# Nanobody contacts with the Veg protein of Fastidiosipila sanguinis

The starting design was a 121-residue nanobody (VHH) directed at the Veg protein of Fastidiosipila sanguinis. All structures and binding outcomes described here were predicted by computation, not measured.

Target sequence: MCKKDIEACIGKKVRLKTNGGRKRTIIREGIVEDCYPKVFTVRCIRKSQDDPELVTYSYIDILTDTVEIAVEPEAAEIIQENYAKLEEAIKKENEAIIAAKKAEAEEAKDSEVLED

Starting binder: QVQLVESGGGLVQAGGSLRLSCAASGFIGSGYSGHWYRQAPGKEREWVAAISDSGDTKHYADSVKGRFTISRDNAKNTVYLQMNSLKPEDTAVYYCNVDRRYGGTLRAYYWGQGTQVTVSA

Here is the predicted structure of the unmutated complex.
């Protein structure tokens, strides 16, 4: 899920917000360049020679909200569509679980069927 | 779908104050982070301030700290920027930016059209 979402952002402008923990939030903008099994790279827009050009981020940091990644508007529609599909899939799975539990309860009752 | 309507810009004398508003509508709800950016003529767009979805956490660029206050009213889905002690170098187009989480790892951001702030000497 996370890797697929970031792969969809290859070549796209993203904003990365690192929650620094102490007192400083670091915000970078850049283009997602490459995705690897556990990490991805962003070619960052540099404002000075001291700013890094290529920064590596891990998917774990995204999943734990240590780093927040946001995408530009054109990509947001793809993310929204995927989110809606996920919500529908979760809803269908929950309905199936409830139906299965209800069927189990009804089957348990019916196992005591009397010859009426 | 998501719409951001900025307002409150204008012309003001140095030392004056303005309050910018960014009203959000559409599916965004109140679970979004708010930001203000600005772009002065001939310069790159720069971040100014950020506020968390609850409003409890706020951050400011050094150039505006102590003079600008970001806030929000979640009942109105509106983010504000109170700008006090304005200086001519604060002259810029101010842009609202919001972002929200989509069910997991990615957030999506949306830009407003911008509102002009001009500070005269």
């Amino acid at each position: 899920m996370c890797k697929k979402d970031i792969e969809a952002c290859i070549g796209k402008k993203v904003r990365l917000k690192t929650n620094g923990g102490r007192k400083r939030t670091i915000i970078r903008e850049g283009i997602v360049e490459d995705c690897y099994p556990k990490v991805f790279t962003v070619r960052c827009i540099r404002k000075s020679q001291d700013d890094p050009e290529l920064v590596t981020y891990s998917y774990i940091d995204i999943l734990t909200d240590t780093v927040e990644i946001a995408v530009e508007p054109e990509a947001a529609e793809i993310i929204q569509e995927n989110y809606a599909k996920l919500e529908e899939a979760i809803k269908k799975e929950n309905e199936a679980i409830i139906a299965a539990k209800k069927a189990e309860a009804e089957e348990a009752k019916d196992s005591e069927v009397l010859e009426d | 779908q998501v719409q951001l309507v900025e307002s409150g810009g204008g012309l003001v004398q140095a030392g004056g104050s303005l309050r910018l508003s960014c009203a959000a509508s559409g599916f965004i709800g109140s679970g979004y982070s708010g930001h203000w950016y600005r772009q002065a003529p001939g310069k790159e767009r720069e971040w100014v301030a950020a506020i968390s979805d609850s409003g409890d956490t706020k951050h400011y660029a050094d150039s505006v700290k102590g003079r600008f206050t970001i806030s929000r009213d979640n009942a109105k889905n509106t983010v504000y920027l109170q700008m006090n002690s304005l200086k001519p170098e604060d002259t810029a187009v101010y842009y609202c930016n919001v972002d929200r989480r989509y069910g997991g790892t990615l957030r999506a951001y949306y830009w407003g059209q911008g509102t002009q702030v001009t500070v005269s000497a």

Numbering runs sequentially along each chain, and all replacements were in the binder. CDR3 lay along the target's Glu68–Val71 strand, where binder Arg107 and Tyr109 made backbone hydrogen bonds. Binder Leu106 sat against target Asp5, Cys9, Ile69 and Ile79, while binder Tyr102 rested on a helix at Ala76 and Gln80. Target Arg15 was held by binder His35, Asn97 and Asp99, and target Asp65 paired with binder Arg101. Each mutant was built from, and compared with, the best design so far, termed the incumbent.

## CDR3 and the Glu68–Val71 strand

With T105G and R107Y, binding was expected to increase relative to the starting design. Thr105 had leaned on target Cys2 and Ile62, whereas glycine, in a shifted pose, made backbone hydrogen bonds to target Asp65 and Ile69. Tyr107 gave up arginine's salt bridge to target Glu68 but kept the strand pairing and lay over target Glu68 and Ala70. A closer backbone fit may have outweighed the lost charge pair. Both replacements were carried forward.

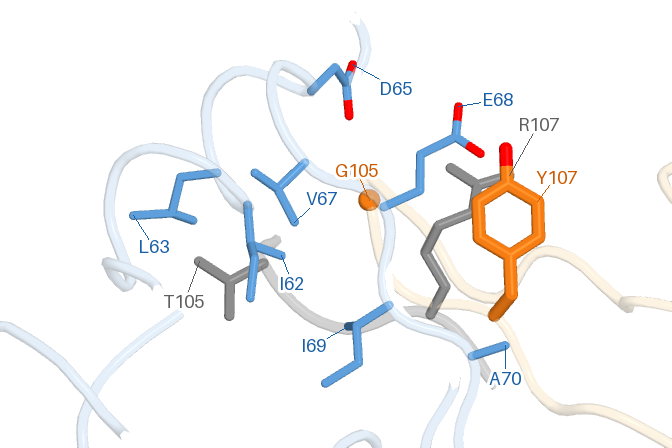
R107Y and T105G near target Ile62, Asp65 and Glu68–Ala70, with old side chains gray, new ones orange and target residues blue. In every panel, a dashed line is a polar contact in that particular model; the description keeps to bonds found in a majority of the models.

Against the new incumbent, the Y109L/Y110N mutant was probably a much weaker binder. Tyr109 had covered target Ala70–Glu72 and hydrogen-bonded to the backbone of target Lys13, while Tyr110 had rested on target Pro73. The mutant could not be placed reliably, perhaps because both aromatic surfaces were gone.

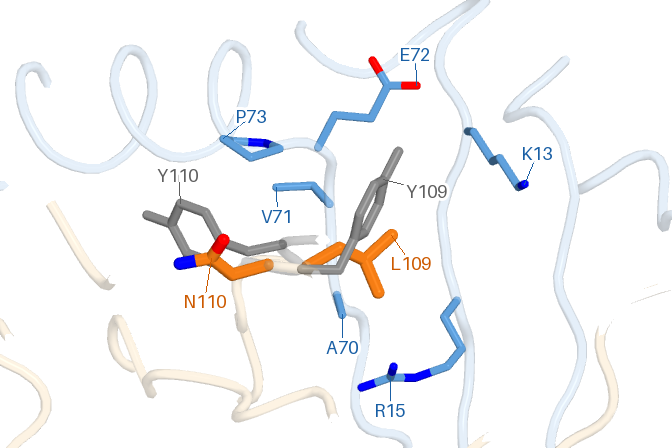
Y109L and Y110N with target Lys13, Arg15 and Ala70–Pro73.

For G105V with Y109I, the prediction was sharply reduced binding. No dependable complex emerged. Valine restricts a backbone that glycine leaves flexible, which could have disturbed the bonds to target Asp65 and Ile69, and isoleucine could not reproduce the side-chain hydrogen bond of Tyr109.

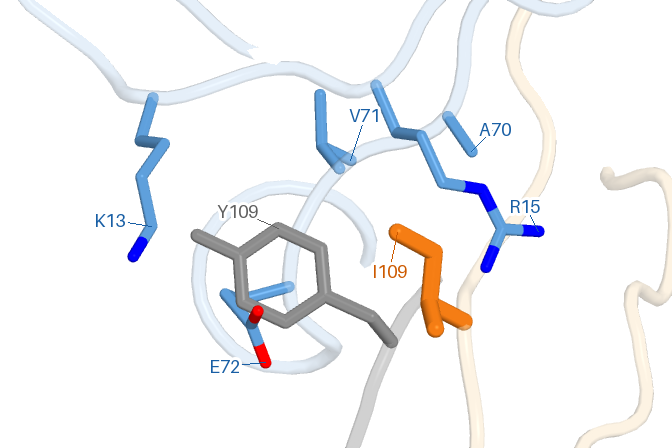
Y109I with target Lys13, Arg15 and Ala70–Glu72.

Once R101K and L106I were introduced, binding was expected to decrease. Arg101 had only grazed target Asp65, and lysine found no stable partner. Leu106 had reached target Met1, Val71 and Ile79; isoleucine kept Val71 and met Asp5 but lost the others. Branching nearer the backbone may have suited this largely hydrophobic patch less well.

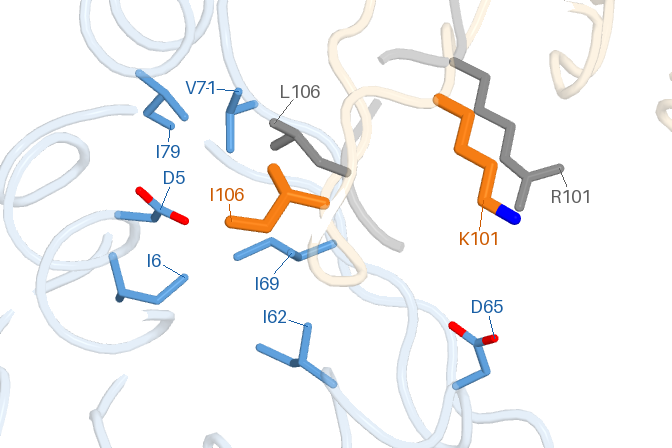
L106I and R101K with target Asp5, Asp65, Val71 and Ile79.

Versus the incumbent, Y107H/Y109K was probably far weaker. Both tyrosines had covered the target strand while pairing with its backbone, and the mutant's position was uncertain. Histidine offered a smaller ring, and lysine might have been repelled by target Lys13 and Arg15.

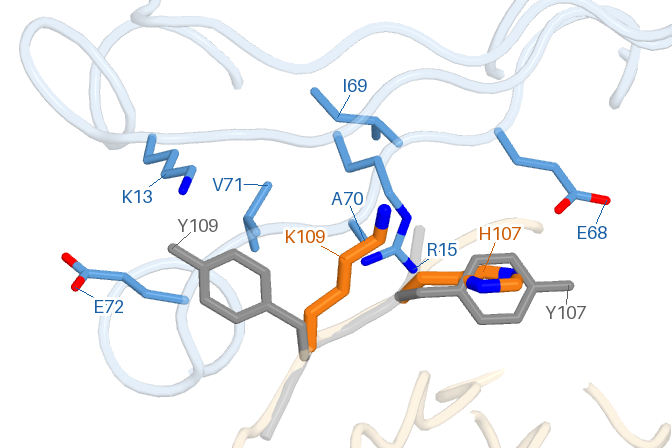
Y107H and Y109K, laid onto the earlier design's pose, with target Lys13, Arg15 and Glu68–Glu72.

The prediction for Y109N with Y110W was reduced binding. Trp110 extended the contact with target Pro73 to Ala76, but Asn109 retained none of tyrosine's contacts, including the backbone pairing with target Val71. The pose shifted, and binder Asp99 lost its salt bridge to target Arg15. New hydrogen bonds to target Glu77 and Gln80 apparently did not compensate.

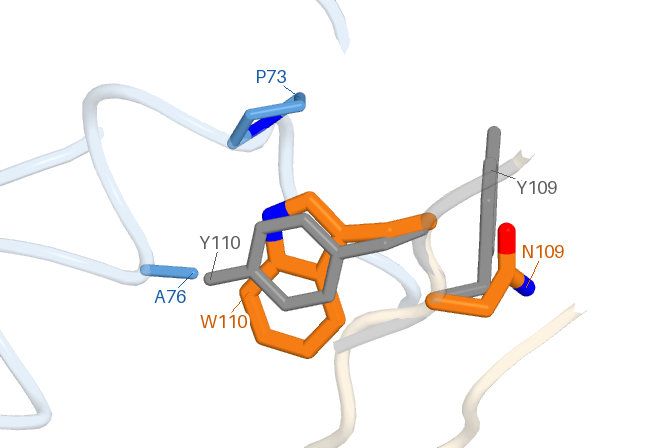
Y109N and Y110W with target Pro73 and Ala76, the old binder laid onto the new pose.

With D99E and L106F, binding was expected to fall steeply, and the model settled on no reliable arrangement. Glutamate kept the charge that had paired Asp99 with target Arg15 but lengthened its reach. Phenylalanine may have been too bulky for leucine's place beside target Val71 and Ile79.

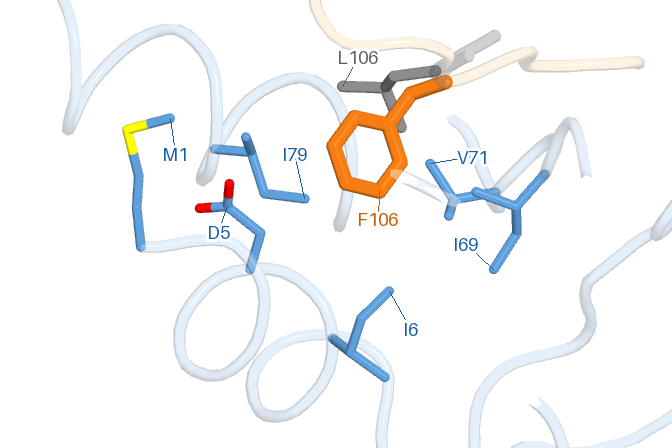
L106F with target Met1, Asp5, Ile6, Ile69, Val71 and Ile79.

The D99S/Y109L mutant was probably much weaker than the incumbent. Serine removed the charge facing target Arg15, and leucine removed the ring and hydroxyl beside it. Either loss could explain why no trustworthy complex was obtained.

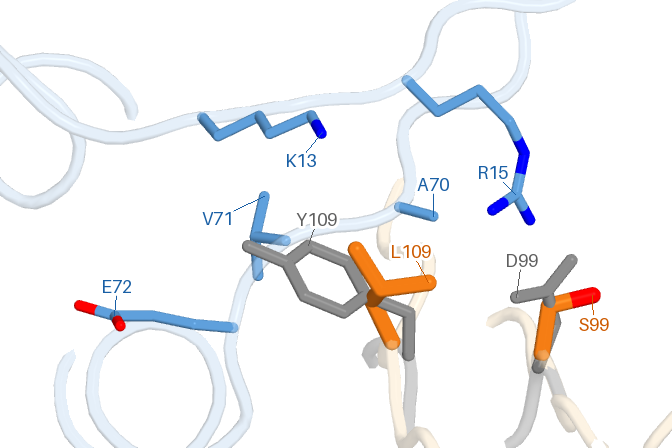
Y109L and D99S, laid onto the earlier design's pose, with target Lys13, Arg15 and Ala70–Glu72.

For L106M with Y109F, the prediction was greatly reduced binding. Both were conservative changes, yet the binder's placement became uncertain. Phenylalanine lacked the hydroxyl that presumably bonded to target Lys13, and flexible methionine may have fitted less firmly against target Val71 and Ile79.

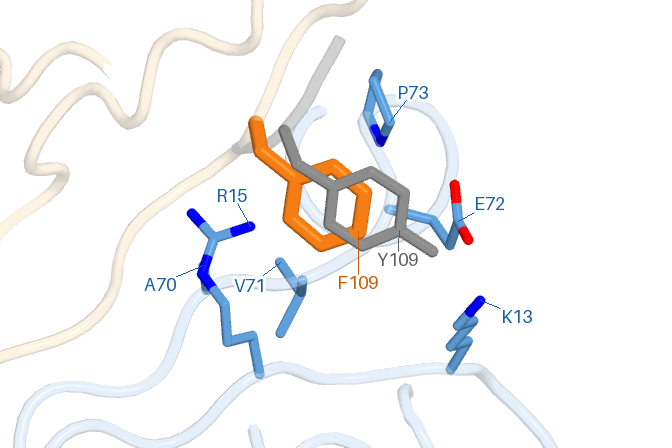
Y109F with target Lys13, Arg15 and Ala70–Pro73.

## The Ala76–Glu87 helix and neighboring contacts

Once S33N and G103R were added, binding was expected to increase. Neither original residue had made a lasting contact. Asn33 only brushed target Glu68, but Arg103 lay against target Tyr83 and formed a salt bridge with target Glu87, a natural fit for a long, cationic side chain. Binder His35 and Tyr37 also gained hydrogen bonds to target Arg15. Arg103 seemed the likelier contributor, though it was not tested alone. This mutant became the incumbent.

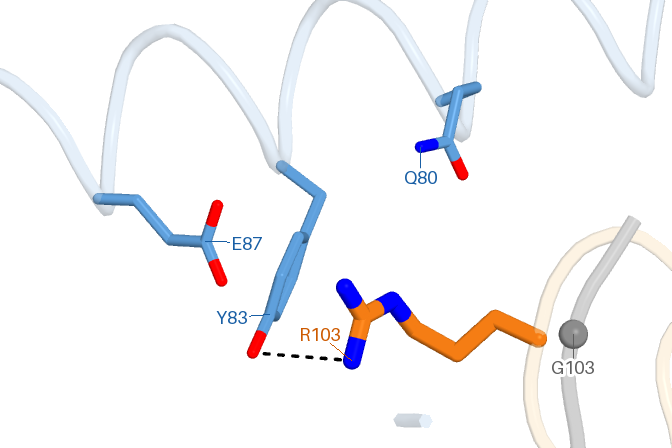
G103R with target Gln80, Tyr83 and Glu87.

Versus that design, Y102H/G105Q was probably far weaker. Tyr102 had rested on target Ala76 and Gln80 and hydrogen-bonded to Glu77, whereas histidine disengaged. Gln105 touched target Ile62 and Leu63 but lost glycine's backbone bonds to Ile62, Asp65 and Ile69. The pose shifted, suggesting that the loop accommodated this side chain poorly.

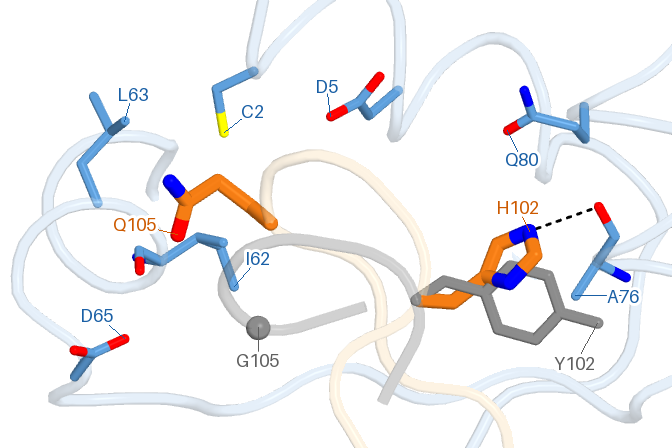
G105Q and Y102H with target Ile62, Leu63, Asp65, Ala76 and Gln80.

The prediction for Y102H with Y110L was sharply reduced binding. Here His102 stayed against target Ala76 and Gln80, exchanging the Glu77 hydrogen bond for one to the Ala76 backbone. Leu110 scarcely reached target Pro73, which tyrosine had covered, and binder Gly105 lost its bonds to target Asp65 and Ile69. The smaller side chains may have loosened the loop as a whole.

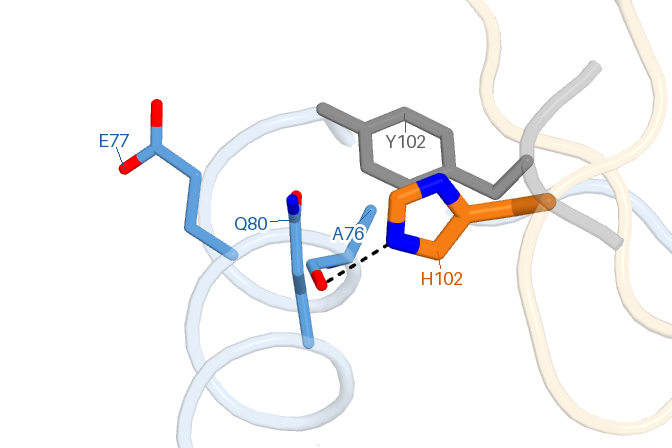
Y102H with target Ala76, Glu77 and Gln80.

## The Arg15 face and its surroundings

With H59R and Y109H, binding was expected to drop markedly. His59 in CDR2 had lain against target Thr25 and hydrogen-bonded to it, and the mutant yielded no credible complex. Arginine added positive charge to a face already bearing target Arg15 and Lys17, while histidine may have been too short to bridge the contacts of Tyr109.

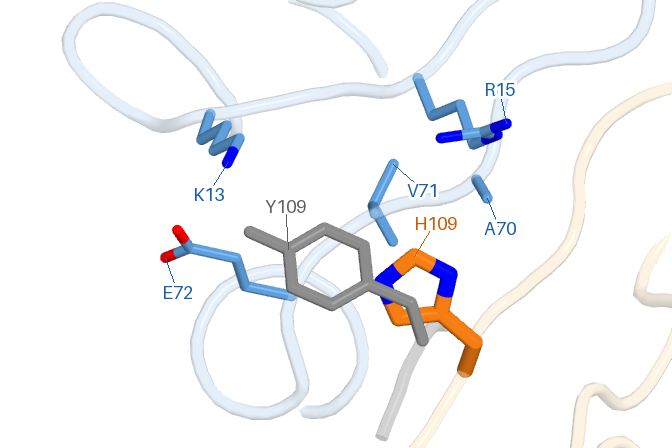
Y109H with target Lys13, Arg15 and Ala70–Glu72.

Relative to the incumbent, R101K/Y109Q was probably the stronger binder. Lys101 preserved arginine's salt bridge to target Asp65. Gln109 lost the bond to target Lys13 but kept the contacts along Ala70–Glu72 and the pairing with Val71, adding hydrogen bonds to target Arg15 and the Ala70 backbone. Its neutral amide seemed to have a reach and bonding geometry that the earlier substitutes lacked. Both replacements were retained, although binder Gly105 lost its bonds to target Asp65 and Ile69.

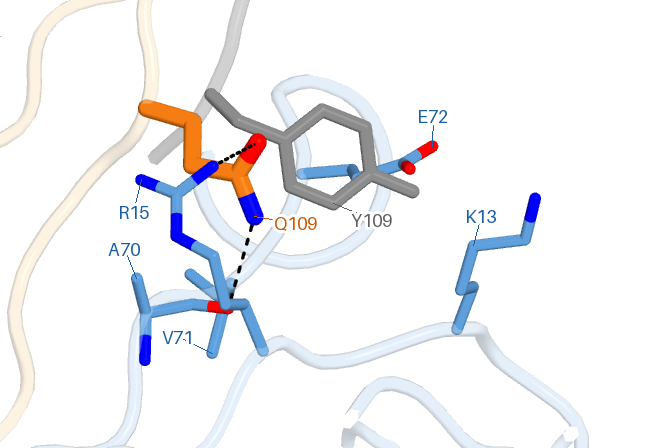
Y109Q with target Lys13, Arg15 and Ala70–Glu72.

For D99F with Q109T, the prediction was greatly reduced binding, with no well-defined pose. Phenylalanine removed an unfavorable approach of Asp99 to target Glu68, but also the salt bridge to target Arg15. Threonine was probably too short to link Arg15 and Ala70 as glutamine had.

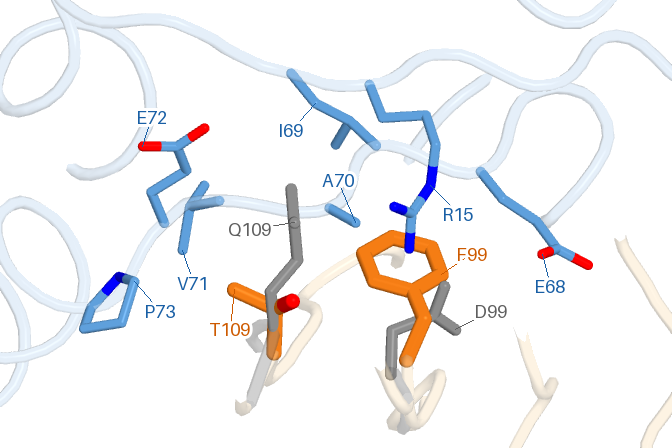
Q109T and D99F, laid onto the earlier design's pose, with target Arg15 and Glu68–Pro73.

Once T57E and Y102Q were introduced, binding was expected to increase. Thr57 in CDR2 had made no persistent contact, whereas glutamate formed a salt bridge with target Lys17. Gln102 kept tyrosine's hydrogen bond to target Gln80 while giving up contact with Ala76 and Ile79. The new charge pair may have offset that loss, and binder Trp111 also gained a hydrogen bond to target Glu72. The mutant became the incumbent.

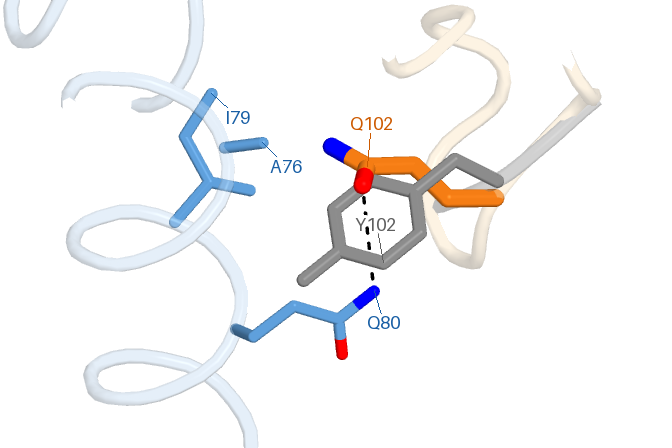
Y102Q with target Ala76, Ile79 and Gln80.

Versus this incumbent, N97A/R103N was probably a much weaker binder. Ala97 could not maintain asparagine's hydrogen bond to target Arg15. Asn103 bonded to target Gln80 but lost arginine's contacts with Tyr83 and Glu87, and binder Leu106 left target Asp5 and Ile6. Weakening both flanks of the interface apparently outweighed the backbone bonds regained by binder Gly105.

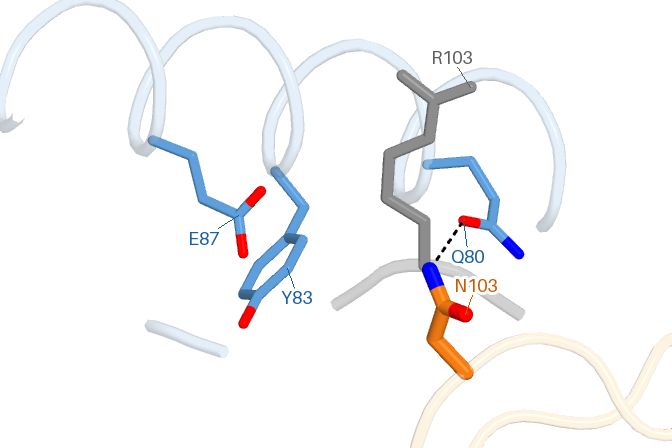
R103N with target Gln80, Tyr83 and Glu87.

The prediction for H35S with Y107F was sharply reduced binding. Phe107 preserved the strand pairing and most of tyrosine's contacts, losing only the packing against target Ile69. Ser35, unlike histidine, did not engage target Arg15. The pose shifted, and binder Tyr37 lost its hold on target Arg15 and Glu29. Disruption around Arg15 was the more plausible cause, although the replacements were not separated.

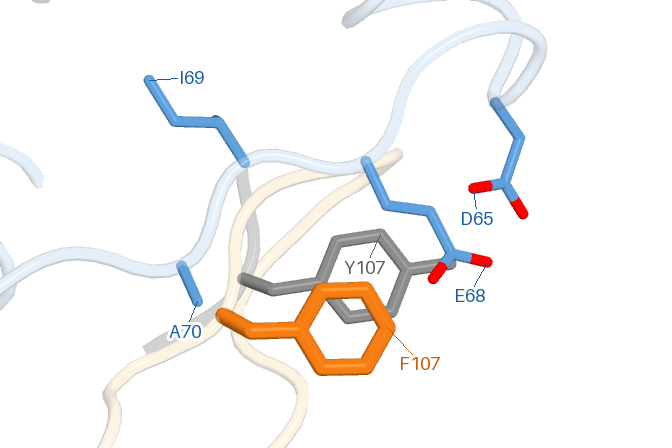
Y107F with target Asp65 and Glu68–Ala70.

## The final complex and the target's preferences

The best design overall was the T57E/Y102Q mutant, which also carried S33N, R101K, G103R, T105G, R107Y and Y109Q. It was predicted to bind far better than the starting design, through a confidently modelled interface.

Final binder: QVQLVESGGGLVQAGGSLRLSCAASGFIGSGYNGHWYRQAPGKEREWVAAISDSGDEKHYADSVKGRFTISRDNAKNTVYLQMNSLKPEDTAVYYCNVDRKQRGGLYAQYWGQGTQVTVSA

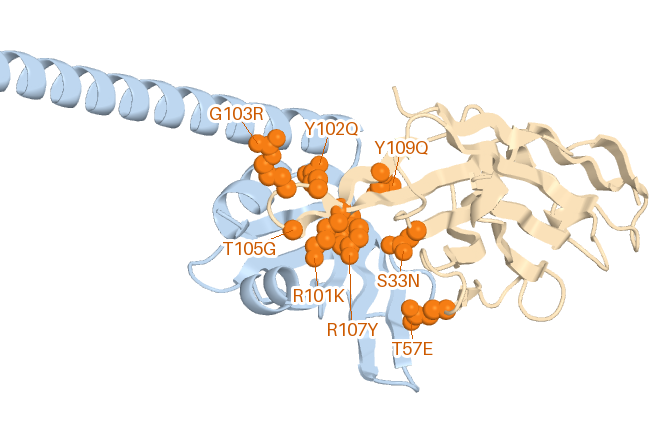
The final complex, with the target pale blue, the binder pale orange and side chains that differ from the start as orange spheres.

Because replacements came in pairs, preferences at single positions remained inferences. The predictions favored a CDR3 paired with the backbone of target Ile69 and Val71, with tyrosine at binder position 107 and glutamine at 109. Glycine at 105 and leucine at 106, beside the target's Ile6 and Ile69, completed that segment. They also favored surrounding target Arg15 with polar partners: binder His35, Tyr37, Asn97, Asp99 and Gln109.

At the margins, the predictions favored complementary charges, with binder Glu57 facing target Lys17, Lys101 facing Asp65, and Arg103 reaching past Tyr83 to Glu87. Binder Gln102 supplied a hydrogen bond to target Gln80, and binder Trp47 and His59 covered target Ile27.

The predictions argued against shortening the side chains around target Arg15, replacing binder Asp99, Leu106 or Tyr110, adding a side chain at 105, or placing histidine at 102. At position 109, aliphatic, short polar and cationic residues, as well as rings other than tyrosine, appeared only in mutants predicted to bind more weakly.